# Designing a minibinder against prolactin-2A1-like

This site on prolactin-2A1-like from Nannospalax galili mixes greasy side chains with charged and polar ones, across both helices and loops. A 63-residue minibinder must cover the former without stranding the latter away from water. Every structure here, and every gain, loss or neutral effect, is a computational estimate rather than a measurement.

Target sequence: MLLSLSQPCAGTLLLLLVTNVLLGKNTASDPVCYMWSNRCHLSFSDHFSQAVTVSQEIRDQVTDTFTEFDKQYTQDLEFNDRVPTCHTSSLAVPEKEEEAQQMKPVILLKLTHTLLGAWTNPLQHLVEEMGSLQGAPAALLSNATEIEENHKGLLEGVRKLIRRVEDKENKNYPAWSGLESLQSDNEDTRLFAFYNLFRCLIKDSETATTHLKHLRCQMDPYSEC

Starting binder: KKLTLKQAIDMGEFMVKYFKGELKEAGNDDEEIKEIIDELKFLIAKAKKTGDHEELEEYKASL

Folding the sequences together gives this model.
């Protein structure tokens, strides 16, 4: 008999799996508070710590996804020599740490919100168009989806912070015009559109992470800075 | 990381705005939030007057 009728072996494995899931859920960030609800009893400092954590996860996910994309599709195409053209370059966001540290927190948070919001449209299309890549691994497709979902969560969290300090939110993001290139019949044009999108997203996710880390440090200078 | 006086006051004022928004969401009827706002305002005023923002930093880091 391959498995006895005894529950101890099967039940022990299920209990260990359930315990690990429950303990991970209880020791990880609260999934409801990951959506930045004030009804989750999240402290003020926890809001910024959670924002930093999610922004770092996005930055790492984008970097890893770009690395896999480049290895499979573009590493032999000399795209690295070209300066990226980013739709967000029209935003006057501080990229230097020292410059960001001298801004008023409400101004820096509003710039960070605008920077993140500018990526809603490109990320939706990235997820939709990634399937058009010949031989795209399932992992590449799932990574793009996960990046968009984490970005939605971060953007909602930042938006909730802004709603507490402002009566209105600004949704005037720089327009992204990259969709036609993502859908191009010319393969080199299409591959460069993805390449440029990833390089711009890496840059902007790093900038957003830098902003959020400085806000956390300005709120709590005794924390990890 | 030691903040400048300006940085400490600017973040304190941001937090006052934030907690005023929280109070408004609670229907203006949350005594704990009112106490946080009052203490932040007091410590901001003290920091502006004296130049010593250590109490403000300790208090806002506790929130």
């Amino acid at each position: 008999m391959l498995l006895s009728l005894s529950q101890p072996c099967a039940g022990t494995l299920l209990l260990l799996l359930v315990t690990n899931v429950l303990l991970g859920k209880n020791t990880a960030s609260d999934p409801v508070c990951y959506m930045w609800s004030n009804r989750c009893h999240l402290s003020f400092s926890d809001h910024f710590s959670q924002a930093v954590t999610v922004s770092q996860e996005i930055r790492d996910q984008v970097t890893d996804t770009f690395t896999e994309f480049d290895k499979q599709y573009t590493q032999d195409l000399e795209f690295n020599d070209r300066v990226p053209t980013c739709h967000t370059s029209s935003l006057a966001v501080p990229e230097k740490e020292e410059e960001a540290q001298q801004m008023k927190p409400v101004i820096l948070l509003k710039l960070t919100h605008t920077l993140l919001g500018a990526w809603t449209n490109p990320l939706q299309h990235l997820v939709e168009e990634m399937g058009s890549l010949q031989g795209a691994p399932a992992a590449l497709l799932s990574n793009a989806t996960e990046i968009e979902e984490n970005h939605k969560g971060l953007l909602e969290g930042v938006r909730k912070l802004i709603r507490r300090v402002e009566d209105k939110e600004n949704k005037n993001y720089p327009a992204w015009s990259g969709l036609e290139s993502l859908q191009s019949d010319n393969e080199d044009t299409r591959l460069f559109a993805f390449y440029n999108l990833f390089r711009c997203l890496i840059k902007d996710s790093e900038t957003a992470t830098t902003h959020l880390k400085h806000l956390r440090c300005q709120m709590d200078p005794y924390s990890e800075c | 990381k030691k903040l400048t006086l300006k940085q400490a006051i600017d973040m304190g004022e941001f937090m006052v705005k934030y907690f005023k928004g929280e109070l408004k969401e609670a229907g203006n009827d949350d005594e704990e939030i009112k106490e946080i706002i009052d203490e932040l305002k007091f410590l901001i005023a003290k920091a502006k007057k004296t130049g010593d923002h250590e109490e403000l930093e300790e208090y806002k880091a506790s929130l």

Each round makes substitutions in the binder and compares the result with the best design so far.

## Round 1: isoleucine in place of Lys6

Q: How does isoleucine here alter the way the binder recognises the target?

A: Predicted recognition is essentially unchanged. Neither side chain makes steady target contact from this spot in helix 1, which probably explains the indifference. Lys6 stays.

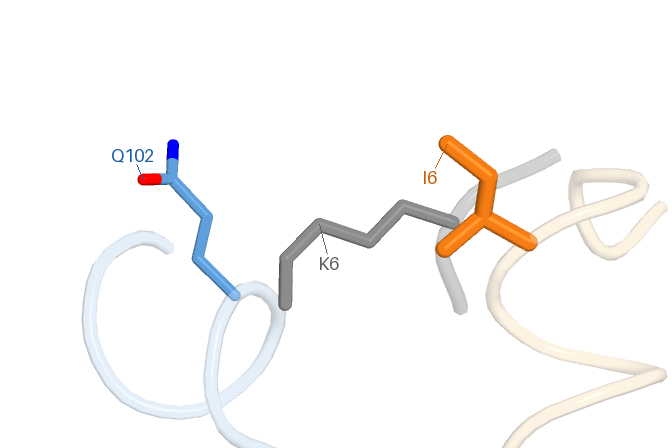
Isoleucine (orange) in place of binder Lys6 (gray), with target Gln102 (blue). Throughout, dashed lines are the polar contacts of just the one model drawn; the discussion ignores those that don't recur across predictions.

## Round 2: tryptophan in place of Lys1, isoleucine in place of Met15, valine in place of Phe19

Q: Are these substitutions likely to strengthen binding?

A: No, they probably weaken it greatly, and are dropped. Originally, Lys1 rests against target Cys225, while Met15 and Phe19 in helix 1 touch target Phe44. Shorter, branched side chains may cover that ring poorly, but the variant has no reliable pose, and no single substitution can be blamed.

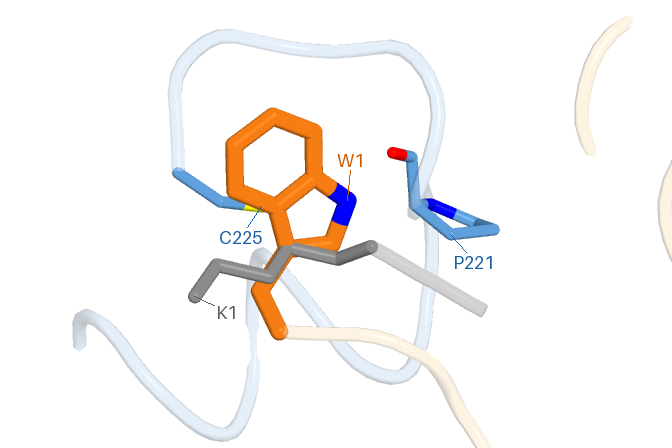
Tryptophan in place of binder Lys1, overlaid on the earlier pose, with target Pro221 and Cys225.

## Round 3: asparagine in place of Leu3, leucine in place of Phe14, arginine in place of Lys60

Q: Does this combination strengthen how the binder holds onto the target?

A: No, predicted binding gets weaker, so it is set aside. Leu14 keeps target Pro105, Val106 and Val165 but misses Phe44, Phe48 and Leu109, which the larger ring reaches. Asn3 gives up target Pro221 and hydrogen-bonds to the backbone of Gln218, while Arg60 adds a bond to the backbone of target Met219. These polar gains may not repay the lost hydrophobic packing.

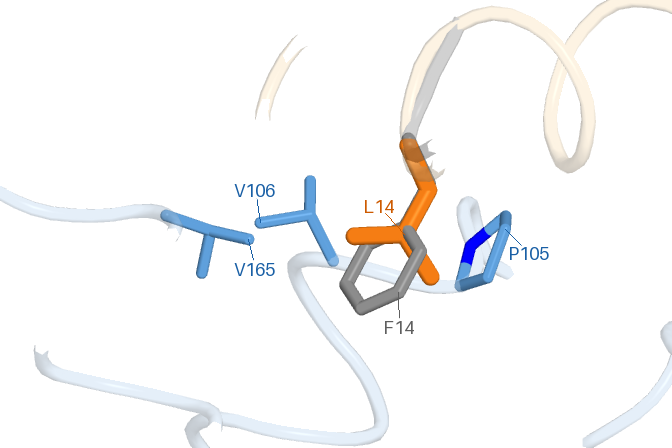
Leucine in place of binder Phe14, with target Pro105, Val106 and Val165.

## Round 4: tyrosine in place of Met11, leucine in place of Lys60

Q: Does this pair do anything to binding at all?

A: Yes, it is predicted to weaken it severely, and is discarded. Met11 lies against target Pro105, Gln218 and Met219, where a rigid ring might not fit. Leucine cannot make Lys60's side-chain hydrogen bond to the target's Gln218 backbone. With no dependable pose, both explanations are tentative.

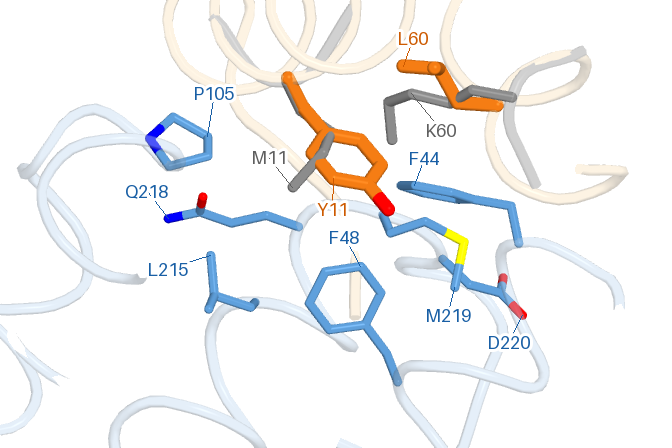
Tyrosine and leucine in place of binder Met11 and Lys60, overlaid on the earlier pose, with target residues including Pro105, Gln218 and Met219.

## Round 5: glycine in place of Lys60

Q: What is the net effect on binding of giving the best design so far a glycine here?

A: A large predicted loss, with no convincing pose, so Lys60 stays. The hydrogen bond to target Gln218 is no longer possible, but glycine also favors helices poorly and may loosen helix 3.

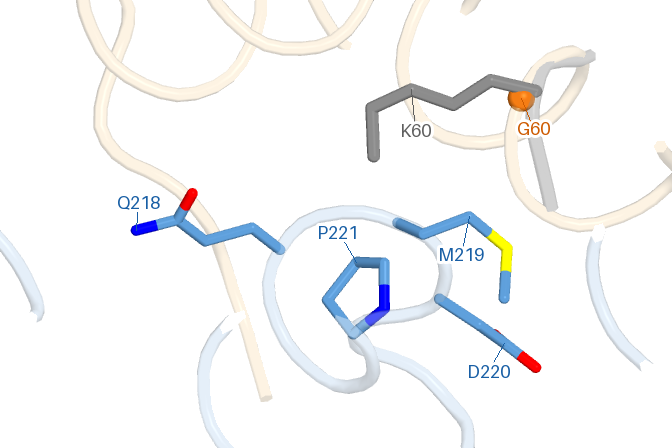
Glycine in place of binder Lys60, overlaid on the earlier pose, with target Gln218 through Pro221.

## Round 6: methionine in place of Lys60

Q: How does methionine here alter recognition of the target?

A: Predicted recognition worsens, and Lys60 again stays. Methionine loses the bond to target Gln218 and only grazes Met219, so its greasy chain seems to earn little. The pose also shifts, and binder Lys1 gains a backbone hydrogen bond with target Pro221.

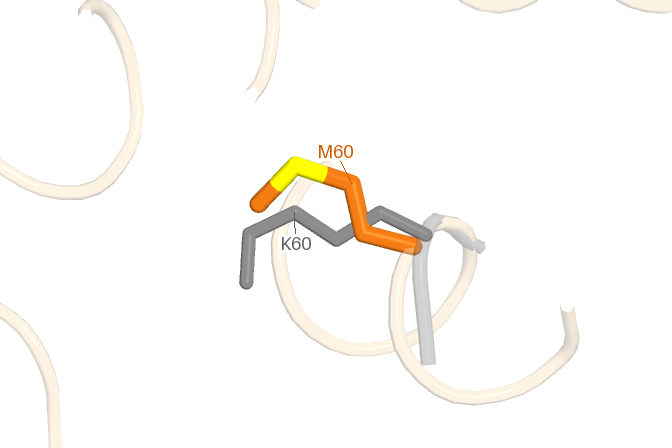
Methionine in place of binder Lys60, with no target residue near enough to draw.

## Round 7: serine in place of Met15, arginine in place of Glu22, tyrosine in place of Lys60

Q: Is this trio likely to strengthen binding?

A: No, it probably weakens it sharply, and is not kept. Glu22 forms a salt bridge with target Arg164, which another arginine would be expected to repel. Met15's packing against target Phe44 and Lys60's hydrogen bond are also at stake. No trustworthy pose emerges, and the causes cannot be separated.

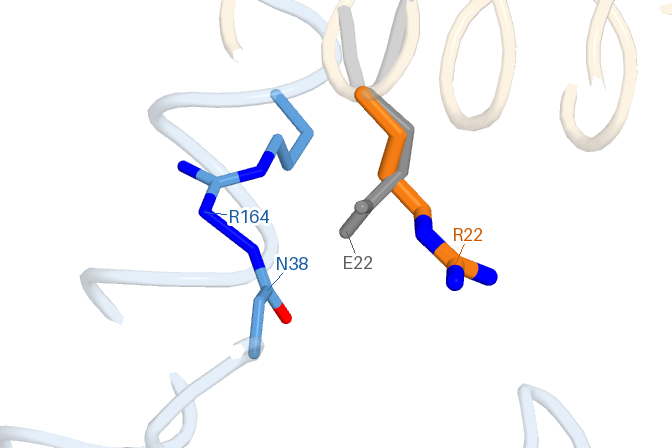
Arginine in place of binder Glu22, overlaid on the earlier pose, with target Asn38 and Arg164.

## Round 8: asparagine in place of Glu57

Q: Does asparagine here strengthen the binder's hold?

A: Yes, it strengthens predicted binding, and is carried forward. Glu57, in helix 3, only brushes target Gln218, Pro221 and Tyr222, whereas Asn57 settles against Pro221 and Tyr222. A shorter, uncharged side chain plausibly sits more comfortably beside those rings.

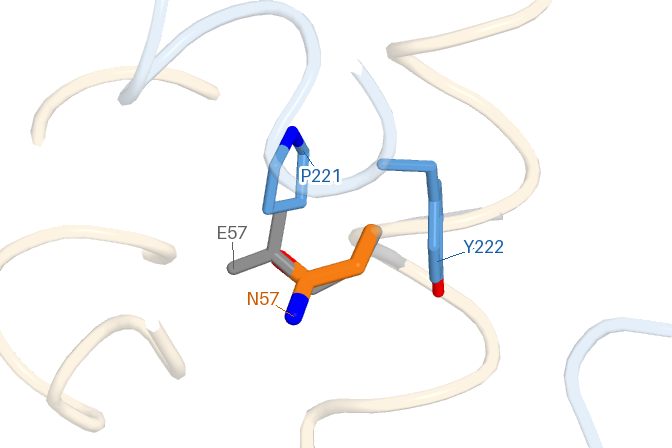
Asparagine in place of binder Glu57, with target Pro221 and Tyr222.

## Round 9: methionine in place of Lys1, lysine in place of Glu39

Q: Do these substitutions do anything to binding at all?

A: Yes, they are predicted to strengthen it, and both are kept. In the best design so far, Lys1 forms a salt bridge with target Glu97. Met1 instead lies against target Cys217 and Cys225, nonpolar company that suits it, and makes a backbone hydrogen bond with Pro221. Position 39 has no steady contact either way, so Met1 is the likelier contributor, though it is not tested alone.

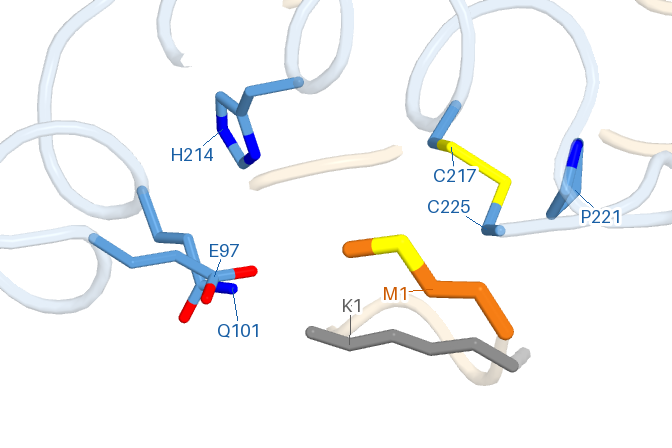
Methionine in place of binder Lys1, with target residues including Glu97, Cys217, Pro221 and Cys225.

## Round 10: arginine in place of Asp10, phenylalanine in place of Met11, valine in place of Lys60

Q: What is the net effect of this trio on binding?

A: A large predicted loss, so none is kept. Asp10 touches target Pro105, Met11 nestles among Pro105, Leu215, Gln218 and Met219, and Lys60 bonds to Gln218. A ring at position 11 may again be awkward, but without a credible pose the other substitutions remain suspects too.

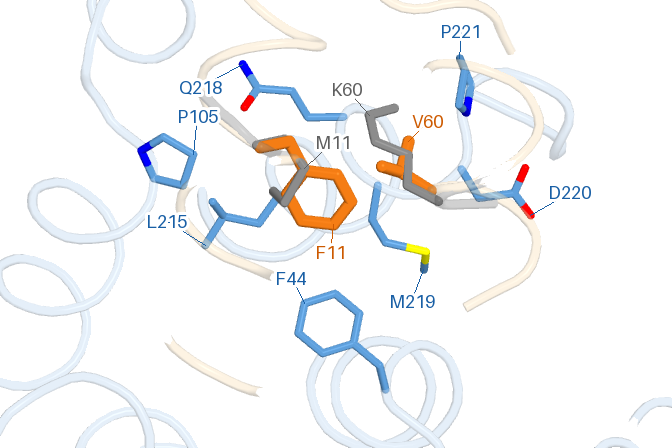
Phenylalanine and valine in place of binder Met11 and Lys60, overlaid on the earlier pose, with target residues including Pro105, Leu215 and Gln218.

## Round 11: arginine in place of Asp30, tyrosine in place of Glu32, phenylalanine in place of Leu63

Q: How do these substitutions alter recognition?

A: Predicted recognition worsens, and they are dropped. Position 30 stays clear of the target. Tyr32 leans on target Trp36, and the terminal Phe63 makes backbone hydrogen bonds with target Phe44 and Ser45, all of which the old residues barely reach. Binder Glu25 loses target Arg164, but the contacts do not clearly explain the decline.

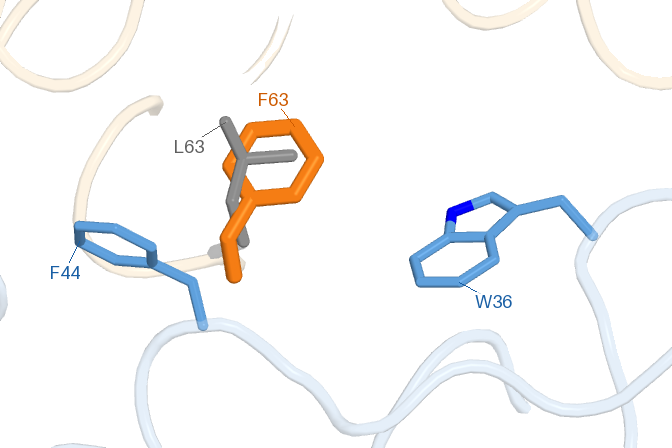
Phenylalanine in place of binder Leu63, with target Trp36 and Phe44.

## Round 12: tyrosine in place of Leu3, isoleucine in place of Leu63

Q: Is this pair likely to strengthen binding?

A: No, it probably weakens it, so both leucines stay. Tyr3 keeps target Gln218 but trades Pro221 for His214 and Cys217, while binder Met1 loses its hold on target Cys217, Pro221 and Cys225. The ring may crowd out Met1, outweighing the backbone hydrogen bond that Ile63 gains with target Phe44.

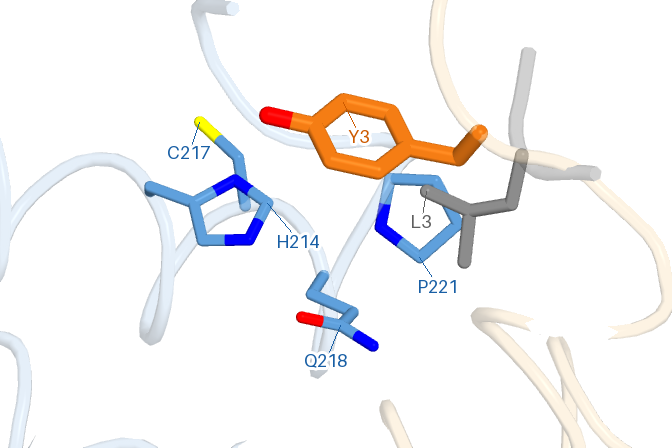
Tyrosine in place of binder Leu3, with target His214, Cys217, Gln218 and Pro221.

## Round 13: lysine in place of Met1, glutamate in place of Asn57, threonine in place of Ser62

Q: Do these substitutions strengthen the binder's hold?

A: No, predicted binding gets weaker, and they are discarded. Lys1 only skims target Pro221 and Cys225, and Glu57 loses Asn57's close fit against target Pro221 and Tyr222. Position 62 makes no steady contact either way. This supports the inference that uncharged residues at positions 1 and 57 suit this loop.

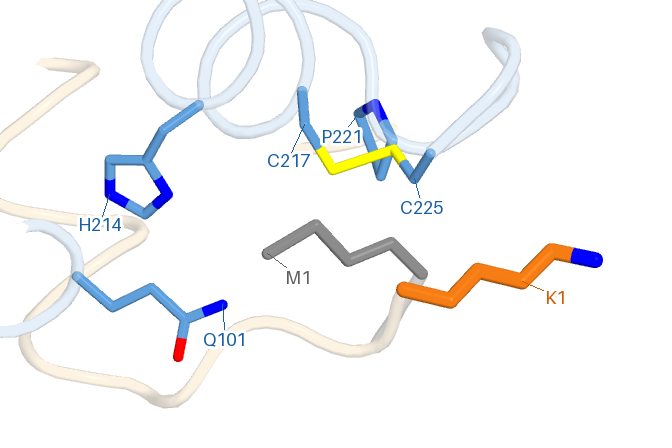
Lysine in place of binder Met1, with target residues including Cys217, Pro221 and Cys225.

## Round 14: isoleucine in place of Met11, asparagine in place of Asp30

Q: Does this pair do anything to binding at all?

A: Yes, it is predicted to weaken it greatly, so Met11 and Asp30 stay. Ile11 keeps target Gln218 but loses Pro105, Leu215 and Met219, and binder Leu3 slips off target Gln218 and Pro221. Position 30 remains out of contact, so the likelier cause is that branched isoleucine lacks methionine's reach and flexibility.

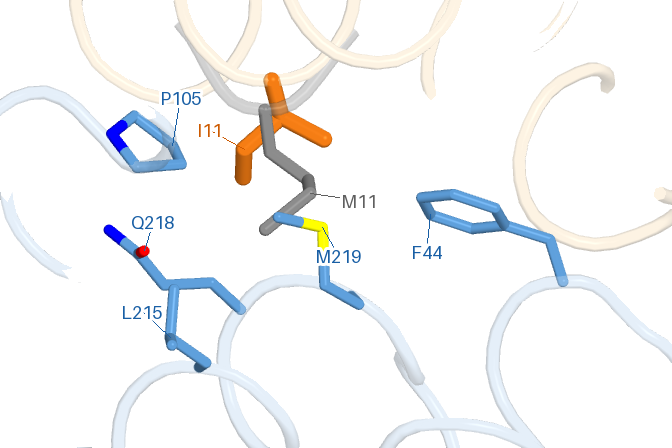
Isoleucine in place of binder Met11, with target Phe44, Pro105, Leu215, Gln218 and Met219.

## Round 15: glutamate in place of Lys41 and Lys48, alanine in place of Lys60

Q: What is the net effect of these substitutions on binding?

A: A predicted net gain, and all are kept. Positions 41 and 48, in helix 2, make no steady target contact before or after. Ala60 gives up the bond to target Gln218 and scarcely meets Met219. Binder Gln7 gains a hydrogen bond with target Gln218 and Phe14 reaches target Met219, although Met11 loses target Pro105 and Leu215. Lys60's bond thus appears dispensable here. Alanine may support the helix without the bulk of methionine, but the altered charge could equally be responsible.

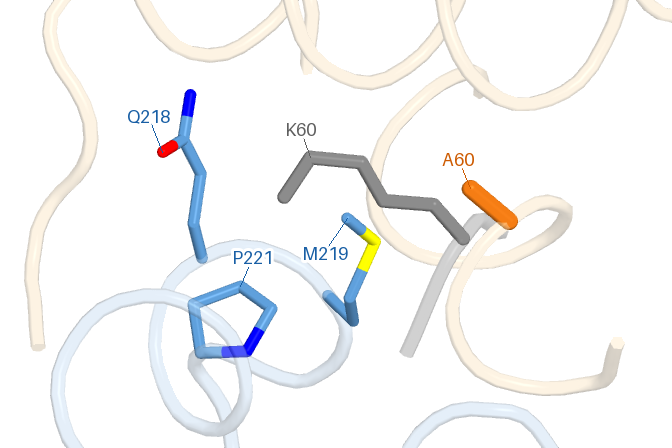
Alanine in place of binder Lys60, with target Gln218, Met219 and Pro221.

## What this target wants

The best design overall comes from round 15 and is predicted to bind far better than the start. It carries Met1, Lys39, Glu41, Glu48, Asn57 and Ala60.

Final binder: MKLTLKQAIDMGEFMVKYFKGELKEAGNDDEEIKEIIDKLEFLIAKAEKTGDHEELNEYAASL

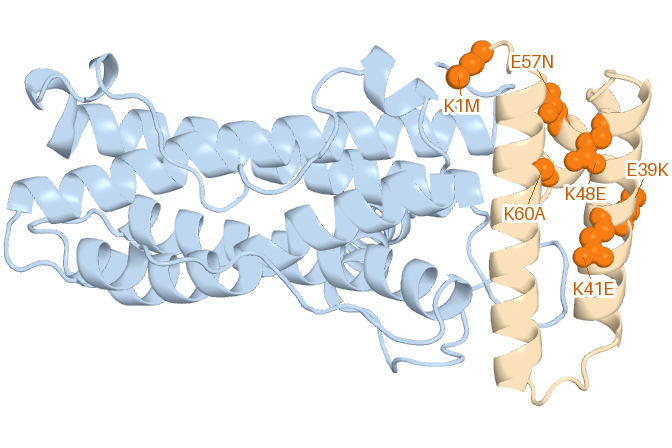
The final complex, with the target pale blue, the binder pale orange and the substituted side chains as orange spheres.

The predictions favor a hydrophobic face on helix 1: flexible Met11 against target Gln218 and Met219, aromatic Phe14 among target Phe44, Pro105, Val106, Leu109 and Val165, and Met15, Tyr18 and Phe19 around target Phe44. Beside it, acidic Glu22 pairs with target Arg39 and Arg164. Support for these choices comes from modelled contacts and combined substitutions.

Around the target's C-terminal loop, the predictions favor nonpolar Met1 and Leu3 and compact, neutral Asn57. Position 60 takes alanine, at least alongside Glu41 and Glu48, or lysine. They disfavor glycine or methionine there, and combinations that put rings at positions 3 or 11, isoleucine at 11, smaller residues at 14, 15 or 19, or a positive charge at 22.